Student: How does a binder grip a protein surface made of strands rich in glycine and small side chains, with a methionine among them and an acidic helix alongside? The target is a HicB family antitoxin from an alphaproteobacterial type II toxin-antitoxin system.

Target: MSRYVALIDGKAGAYGVVFPGLPGCTAMGTTMDEALANAAEALRDWAEATEESGTKIPAPRPLELLRRDAEVKRALAEGASLATVPLVRETGKPVKANLSIDSGVLAAMDEEARRRNLTRSAFVEMLARTMLTRVA

Starting nanobody: QVQLQESGGGLVQAGGSLRLSCAASGYTDSIFAMGWYRQAPGKEREFVAAIDNRGKTYYADSVKGRFTISRDNAKNTVYLQMNSLKPEDTAVYYCAARGYYSPSAQYWGQGTQVTVSS

In silico complex, binder last:
């Protein structure tokens, strides 16, 4: 799974995210978590649009090379932070998976899913997307 | 180089409405998002609203449901419709823009005063 380095900056109420080397791939959010979630969506959309235009998406650049980039250095000096964001490609093809989960945990998951008007599967997928993005 | 020009500020009664405009000119191809910040006397500048190049909108909690940001791409102009105004909305409102390579606002207007009388 490819992970792309992003720059994030801001304060509570207004965070922005850009991906060095991916022109036009940007996101915002009012919290850090929201901005990174929106950044994952933006990255997915950017990659799809780039491929639809016939252009190969660039491979992720190593962090050490990015730290030498003048624009990245400027952003870091101005208080930006680095994050990594996975490119998760949606195929649109759901598959069945069998899981063994502690019964108490599963009950709590189902209750939270119901509160959000989500099926168990949709809730699990939402959790996975959140954790894959936020681990950066 | 991007220049931002605000308009539409003024004096309005509490409960009233006002519409701000911000026109961008110059090298506008580099702009990914435009929006509004505000600064009241004695306070730090704070985020109000923004709209990005995908059309997604963002609002500070203090203005959600009352303010609406929109964009006219043909004119590189964003609008801030401010409804149900309160005295605490009194501030200088700045248009701001972010480029593709910066996670923070890079370009700023000179500001327009909004004053909400009680």
């Amino acid at each position: 799974m490819s992970r792309y380095v992003a720059l994030i900056d801001g304060k509570a109420g207004a965070y922005g995210v850009v991906f060095p080397g991916l022109p036009g791939c940007t996101a915002m959010g009012t919290t850090m978590d929201e901005a990174l979630a929106n950044a994952a969506e933006a990255l997915r959309d950017w990659a799809e649009a780039t491929e639809e235009s016939g252009t190969k998406i660039p491979a992720p650049r190593p962090l050490e090379l990015l730290r030498r980039d003048a624009e990245v250095k400027r952003a870091l000096a101005e208080g930006a932070s680095l994050a990594t964001v996975p490119l998760v490609r949606e195929t649109g093809k759901p598959v069945k998976a069998n899981l063994s989960i502690d019964s108490g945990v599963l009950a709590a998951m189902d209750e939270e899913a119901r509160r959000r008007n989500l099926t168990r599967s949709a809730f699990v997928e939402m959790l996975a997307r959140t954790m894959l993005t936020r681990v950066a | 180089q991007v220049q931002l020009q605000e308009s539409g500020g003024g004096l309005v009664q509490a409960g009233g409405s006002l519409r701000l405009s911000c026109a961008a000119s110059g090298y506008t191809d580099s702009i990914f998002a435009m929006g509004w910040y505000r600064q009241a006397p004695g306070k730090e500048r704070e985020f109000v609203a923004a709209i990005d190049n995908r059309g997604k909108t963002y609002y500070a909690d203090s203005v959600k449901g009352r303010f609406t940001i929109s964009r006219d791409n043909a004119k590189n102009t964003v609008y801030l419709q401010m409804n149900s105004l309160k005295p605490e909305d009194t501030a200088v409102y700045y248009c701001a823009a972010r480029g593709y390579y910066s996670p923070s606002a890079q370009y700023w207007g000179q500001g327009t005063q909004v004053t909400v009388s009680s």

Tutor: We can weigh swaps against the running best, bearing in mind that every structure and outcome here is computed, not measured. Numbering is sequential along each chain, with no antibody scheme.

Student: The binder's CDR3 Tyr100 grazes target Val18 and Gly24. Does p.Tyr100Met leave binding intact?

Tutor: Yes, and predicted binding improves, making this the running best. Met100 settles against Gly24, perhaps because a flexible chain fits there better than a ring. Binder Ala33 also gains contact with target Met28, and binder Arg98 hydrogen-bonds to the target's Ala14 backbone.

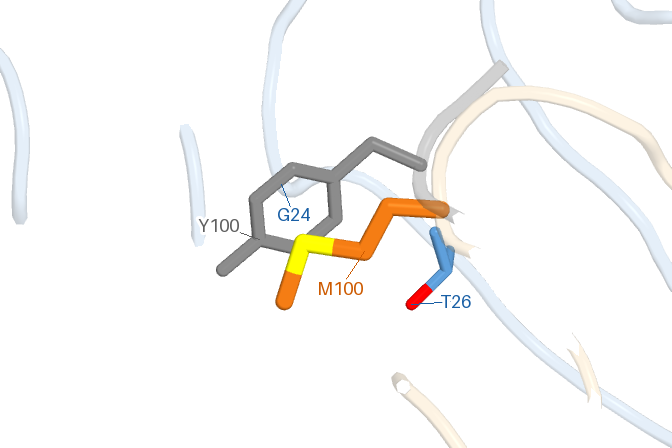
Here p.Tyr100Met appears near target Gly24 and Thr26, with the old side chain gray, the new one orange and target residues blue. In every panel, a dashed line is a polar contact in that particular model; the discussion ignores those that don't recur across predictions.

Student: Besides that bond, Arg98 in CDR3 touches target Gly16 and Met28. I only have budget for improvements. Does p.Arg98Tyr qualify?

Tutor: It qualifies; predicted binding goes up, and the swap stays. Tyr98 lies against Met28, and binder Pro103 gains a backbone hydrogen bond with target Gly16. An aromatic face probably suits methionine better than a charged group does.

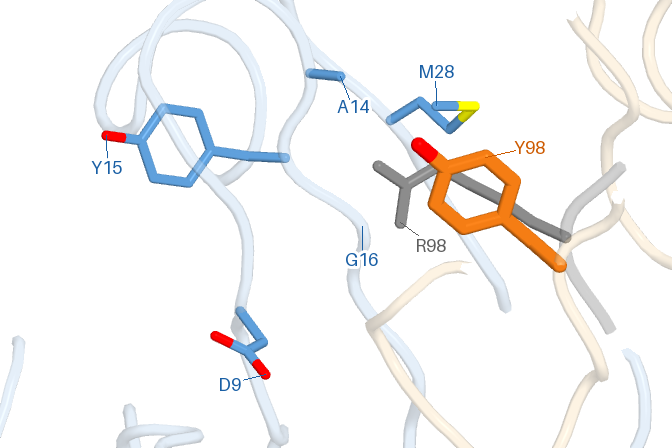
The swap p.Arg98Tyr near target Ala14, Gly16 and Met28.

Student: CDR2 Ala50 touches target Met28, while CDR3 Pro103 rests on target Leu7, Ile8, Asp9 and Gly16. Explain what p.Ala50Pro with p.Pro103Tyr does.

Tutor: The pair severely impairs predicted binding and is dropped. No reliable binding pose emerges. Proline might distort CDR2, or tyrosine might crowd the target, but their effects can't be separated.

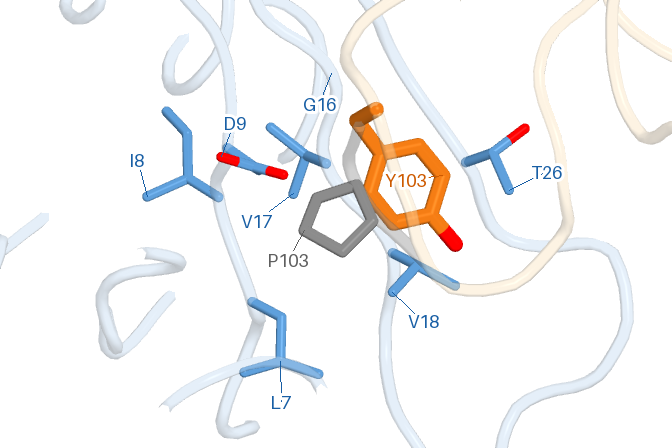
The swap p.Pro103Tyr near target Leu7, Ile8, Asp9 and Gly16.

Student: Ala50 still sits on Met28, then, and CDR2 Lys56 hydrogen-bonds to target Asn38. How would binding shift with p.Ala50Trp and p.Lys56Val?

Tutor: It would likely weaken greatly, so neither stays. Trp50 spreads over target Gly13, Ala14, Met28 and Gly29, while Val56 makes no lasting contact. The large ring may be crowding a spot sized for alanine, though it isn't tried alone.

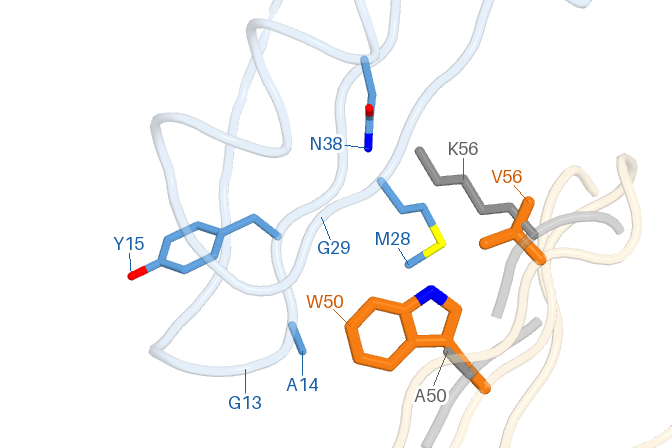
The swaps p.Ala50Trp and p.Lys56Val near target Ala14, Met28 and Asn38.

Student: In CDR3, Tyr98 contacts target Met28 and Tyr101 contacts target Glu71. Does a mutant with p.Tyr98Trp and p.Tyr101Ser lose or gain affinity?

Tutor: It gains predicted affinity and becomes the running best. Trp98 stays on Met28, while Ser101 only brushes target Val18 and Glu71. A broader ring may cover methionine better, but either swap could be responsible.

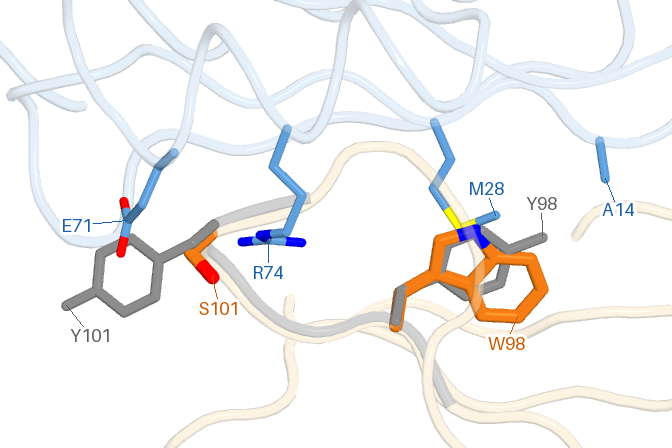
The swaps p.Tyr98Trp and p.Tyr101Ser near target Met28 and Glu71.

Student: CDR1 Asp29 has no consistent target contact. Rate p.Asp29Ser as positive, negative or null for affinity.

Tutor: Null, by prediction, so the running best stands. Serine doesn't engage the target either, which probably explains it.

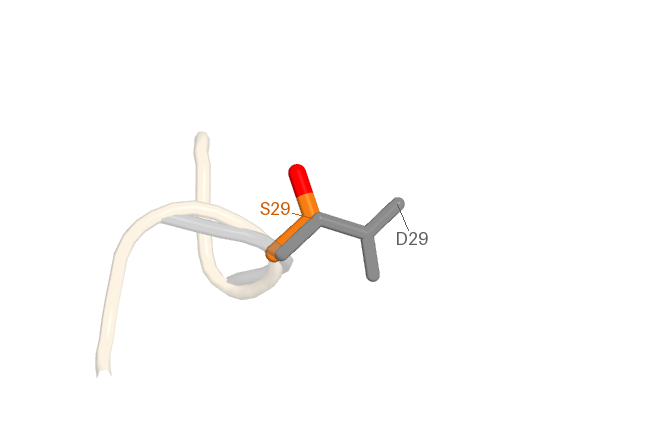
The swap p.Asp29Ser, with no target residue close enough to draw.

Student: CDR1 Phe32 lies on target Val18, Thr26 and Met28. In CDR2, Arg54 forms a salt bridge with target Asp45, and Tyr59 skims target Thr30. Do p.Phe32Leu, p.Arg54Asn and p.Tyr59Lys together leave binding intact?

Tutor: No, they badly impair modelled binding and are discarded. Leu32 keeps only Thr26, Asn54 loses the bridge, and Lys59 still skims Thr30. The pose shifts, separating binder Ala33 from target Met28 and binder Phe47 from target Gly13, and breaking Pro103's backbone bond. Losing both ring and charge pair plausibly loosens the fit.

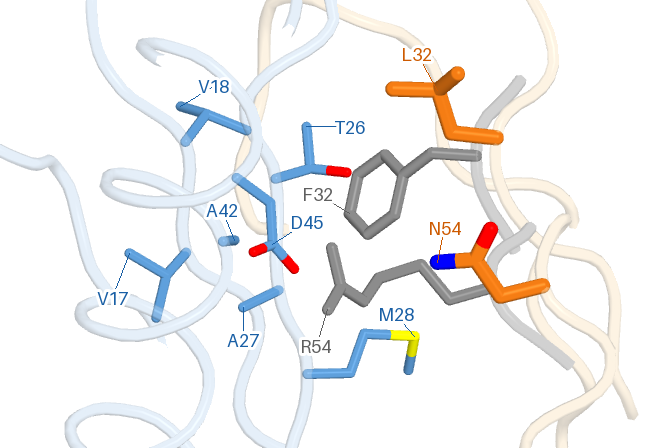
The swaps p.Phe32Leu and p.Arg54Asn near target Val18, Thr26, Met28 and Asp45.

Student: CDR3 Ala105 makes no lasting contact with the target. Does p.Ala105Pro earn a place in my budget?

Tutor: It doesn't; predicted binding is flat, and the swap is set aside. Proline also stays clear of the target, and the loop apparently tolerates its rigidity.

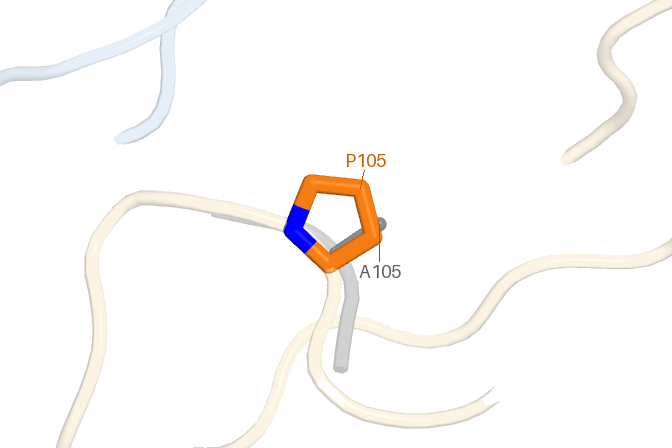
The swap p.Ala105Pro, with no target residue close enough to draw.

Student: Binder Arg54 pairs with target Asp45, and binder Pro103 holds target Leu7 through Asp9 and Gly16. What do p.Arg54Tyr and p.Pro103Asp do?

Tutor: They sharply impair predicted binding, so neither is kept. The binder docks differently, with Tyr54 hydrogen-bonded to the target's Ala59 backbone, and Asp103 touching target Leu63 and bonding backbone to backbone with Glu64. Removing a positive charge and adding a negative one may disfavor the original, acidic site.

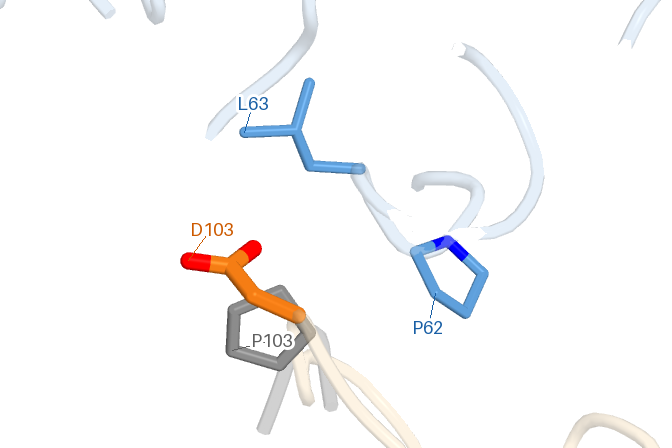
The swap p.Pro103Asp near target Pro62 and Leu63, with the old binder laid onto the new pose.

Student: Binder Asp29 and Ala105 lack steady contacts, and CDR3 Gly99 just reaches target Val18. How would binding shift with p.Asp29Ser, p.Gly99Ile and p.Ala105Pro?

Tutor: It is predicted to strengthen, and all three carry forward. Ser29 and Pro105 remain off the target, Ile99 only grazes Val18, and binder Met100 regains a hold on target Gly24 that had lapsed. Since the other two swaps were neutral singly, isoleucine may help by restricting the loop, but it is never isolated.

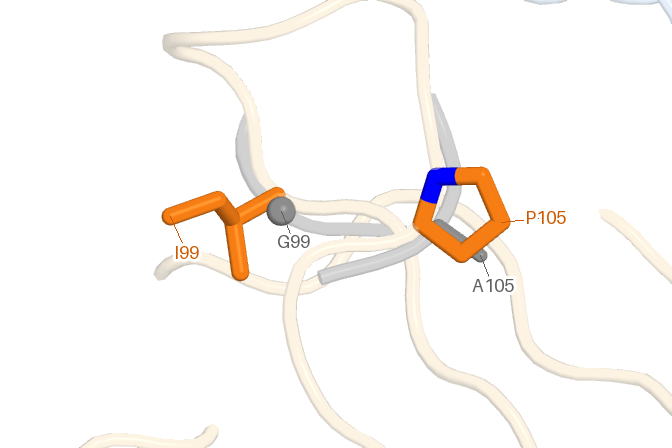
The swaps p.Gly99Ile and p.Ala105Pro, with no target residue close enough to draw.

Student: Binder Phe32 covers target Val18, Thr26 and Met28. In CDR2, Asn53 brushes Thr26, and Tyr58 lies along target Met28, Gly29 and Thr30. Is affinity lost or gained with p.Phe32Trp, p.Asn53Phe and p.Tyr58Asn?

Tutor: Much predicted affinity is lost, and the running best stands. Trp32 contacts target Thr26, Ala27 and Met28, while Phe53 and Asn58 find no stable partner. The pose moves, costing Pro103's backbone bond and the contacts of binder Ala33 and Tyr37 with target Met28 and Ala12, respectively. Added bulk or the missing tyrosine ring could be responsible.

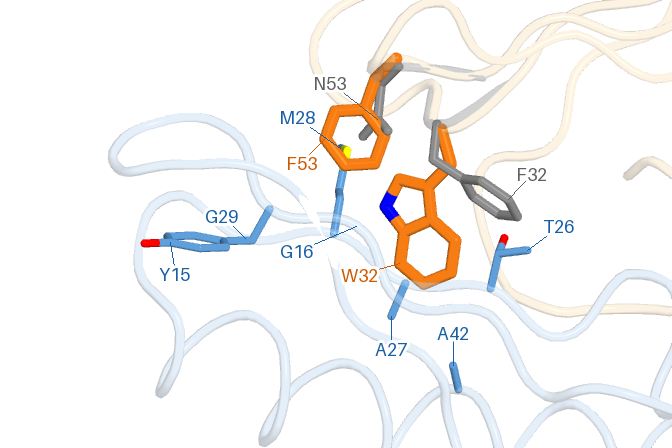
The swaps p.Phe32Trp and p.Asn53Phe near target Thr26, Ala27 and Met28, with the old binder laid onto the new pose.

Student: Binder Tyr58 and Pro103 keep their contacts, then, and Ser101 lightly touches target Val18 and Glu71. Rate p.Tyr58Met, p.Ser101Ala and p.Pro103Ser together.

Tutor: Strongly negative, by prediction, so they are dropped. The mutant can't be placed on the target with confidence. Replacing two well-packed residues at once probably removes too much support.

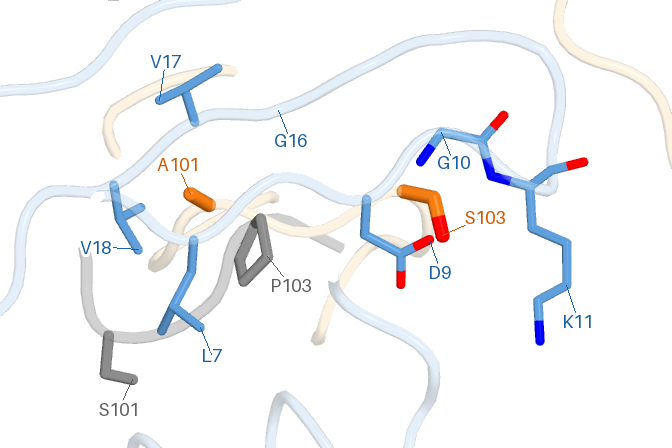
The swaps p.Pro103Ser and p.Ser101Ala near target Leu7, Asp9, Gly16 and Val18, with the mutant laid onto the earlier design's pose.

Student: Binder Lys56 hydrogen-bonds to target Asn38. Does p.Lys56Gln leave binding intact?

Tutor: Yes, predicted binding is essentially untouched, and lysine stays. Gln56 has no steady contact, so that bond seems dispensable. This also casts suspicion on Trp50 in the earlier pair.

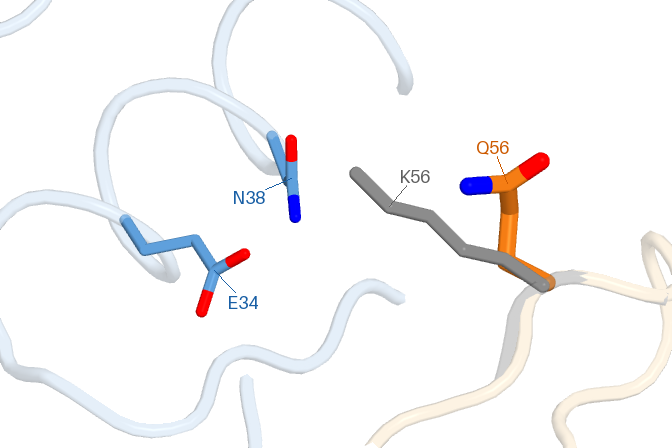
The swap p.Lys56Gln near target Glu34 and Asn38.

Student: Starting from that same lysine and its bond, does p.Lys56Arg qualify for my budget?

Tutor: It doesn't; computed binding is flat, so it isn't adopted. Arg56 keeps the Asn38 bond and adds a salt bridge to target Glu41. The cost of stripping water from the charges may cancel their attraction.

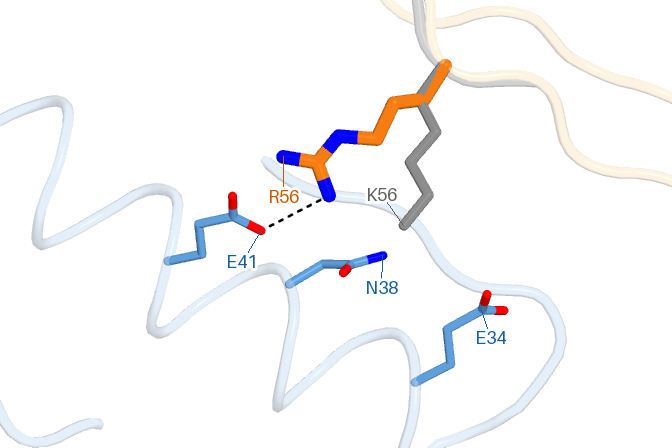
The swap p.Lys56Arg near target Glu34, Asn38 and Glu41.

Student: CDR3 Ser102 grazes target Val18 and Glu78. Explain what p.Ser102Ala does.

Tutor: It leaves predicted binding about the same, and serine remains. Ala102 brushes only Val18, suggesting that the hydroxyl contributes little.

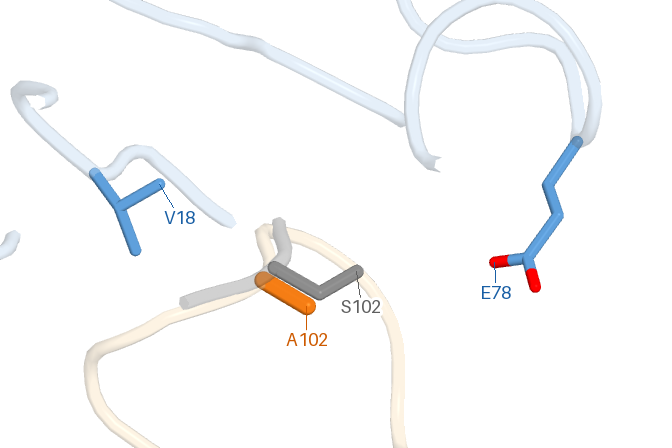
The swap p.Ser102Ala near target Val18 and Glu78.

Student: Binder Tyr59 skims target Thr30. How would binding shift with p.Tyr59Lys alone?

Tutor: It isn't expected to shift, so tyrosine stays. Lys59 meets Thr30 just as lightly. The earlier triple mutant containing this swap therefore probably suffered from its changes at 32, 54 or both.

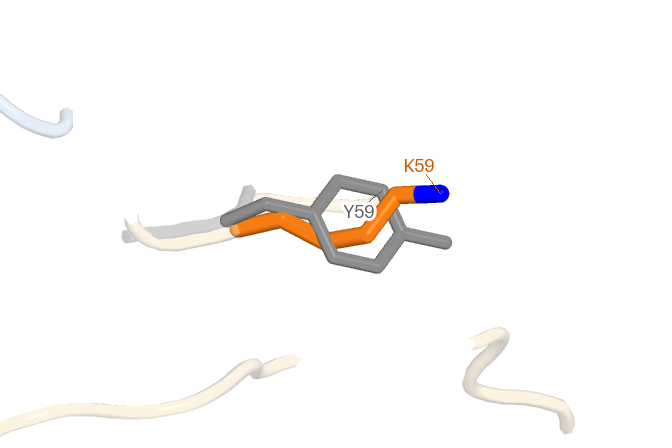
The swap p.Tyr59Lys, with no target residue close enough to draw.

Student: In the running best, Arg54 now forms its salt bridge with target Glu41. Does p.Arg54Lys lose or gain affinity?

Tutor: Neither gain nor loss is predicted, and arginine is retained. Lys54 trades the bridge for a hydrogen bond to the target's Thr26 backbone. A long, positive side chain may matter more than any particular pairing.

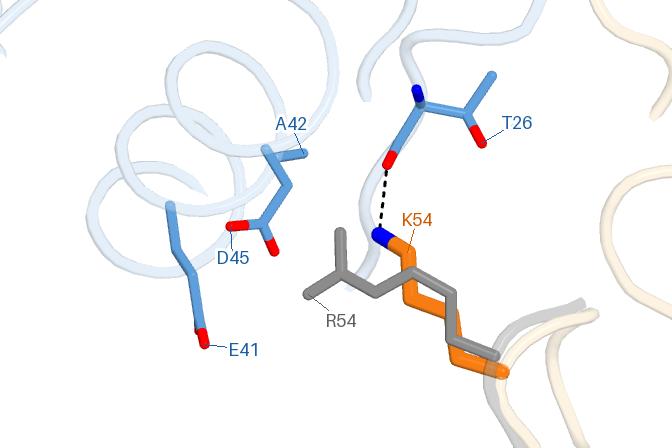
The swap p.Arg54Lys near target Thr26, Glu41 and Asp45.

Student: Binder Pro103 nestles against target Leu7, Ile8, Asp9 and Gly16, with its backbone bond to Gly16. Rate p.Pro103Ala.

Tutor: Strongly negative for predicted affinity, so proline stays. Ala103 keeps the bond and touches Ile8 and Asp9, but loses the packing against Leu7 and Gly16. The proline ring likely supplies both a close fit and a preshaped loop.

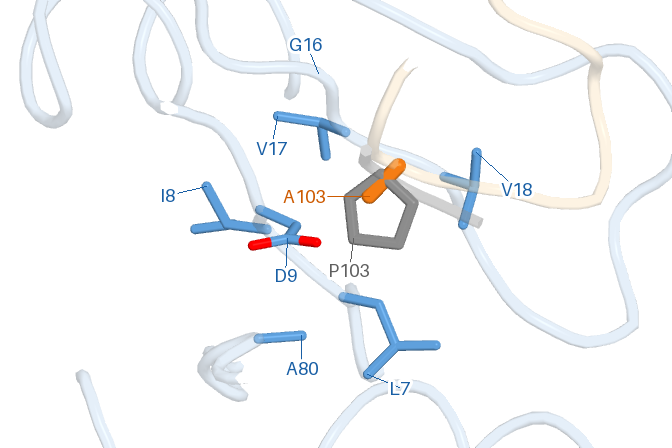
The swap p.Pro103Ala near target Leu7, Ile8, Asp9 and Gly16.

Student: Which design comes out best overall?

Tutor: The one carrying p.Asp29Ser, p.Arg98Trp, p.Gly99Ile, p.Tyr100Met, p.Tyr101Ser and p.Ala105Pro. It is predicted to bind far better than the start, with a confidently modelled interface.

Final design: QVQLQESGGGLVQAGGSLRLSCAASGYTSSIFAMGWYRQAPGKEREFVAAIDNRGKTYYADSVKGRFTISRDNAKNTVYLQMNSLKPEDTAVYYCAAWIMSSPSPQYWGQGTQVTVSS

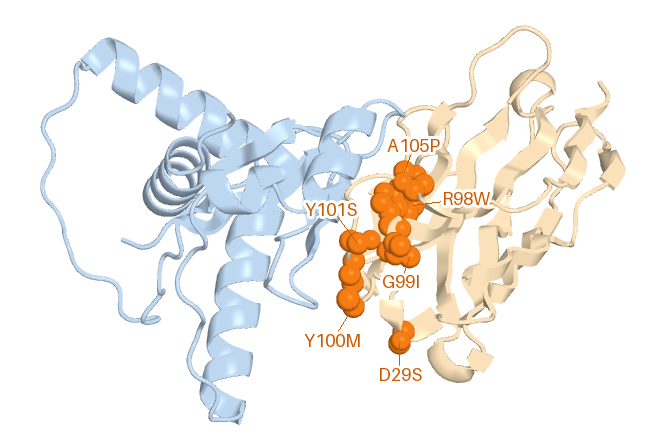
The whole final complex, with the target pale blue, the binder pale orange and side chains that differ from the start as orange spheres.

Student: So what does this target want from a binder?

Tutor: The predictions favor surrounding target Met28 with aromatic rings at binder positions 32, 58 and 98, alongside small alanines at 33 and 50. They favor binder Pro103 against target Leu7 through Asp9 and Gly16, and a flexible, nonpolar Met100 against target Gly24. Near the acidic helix, binder position 54 accepts arginine or lysine, while 56 is tolerant and gains nothing evident from an extra salt bridge.

Above all, they argue against replacing Pro103. Bulk at 50, replacing the rings at 32 or 58, and removing the charge at 54 also look risky, though those warnings rest on combined swaps.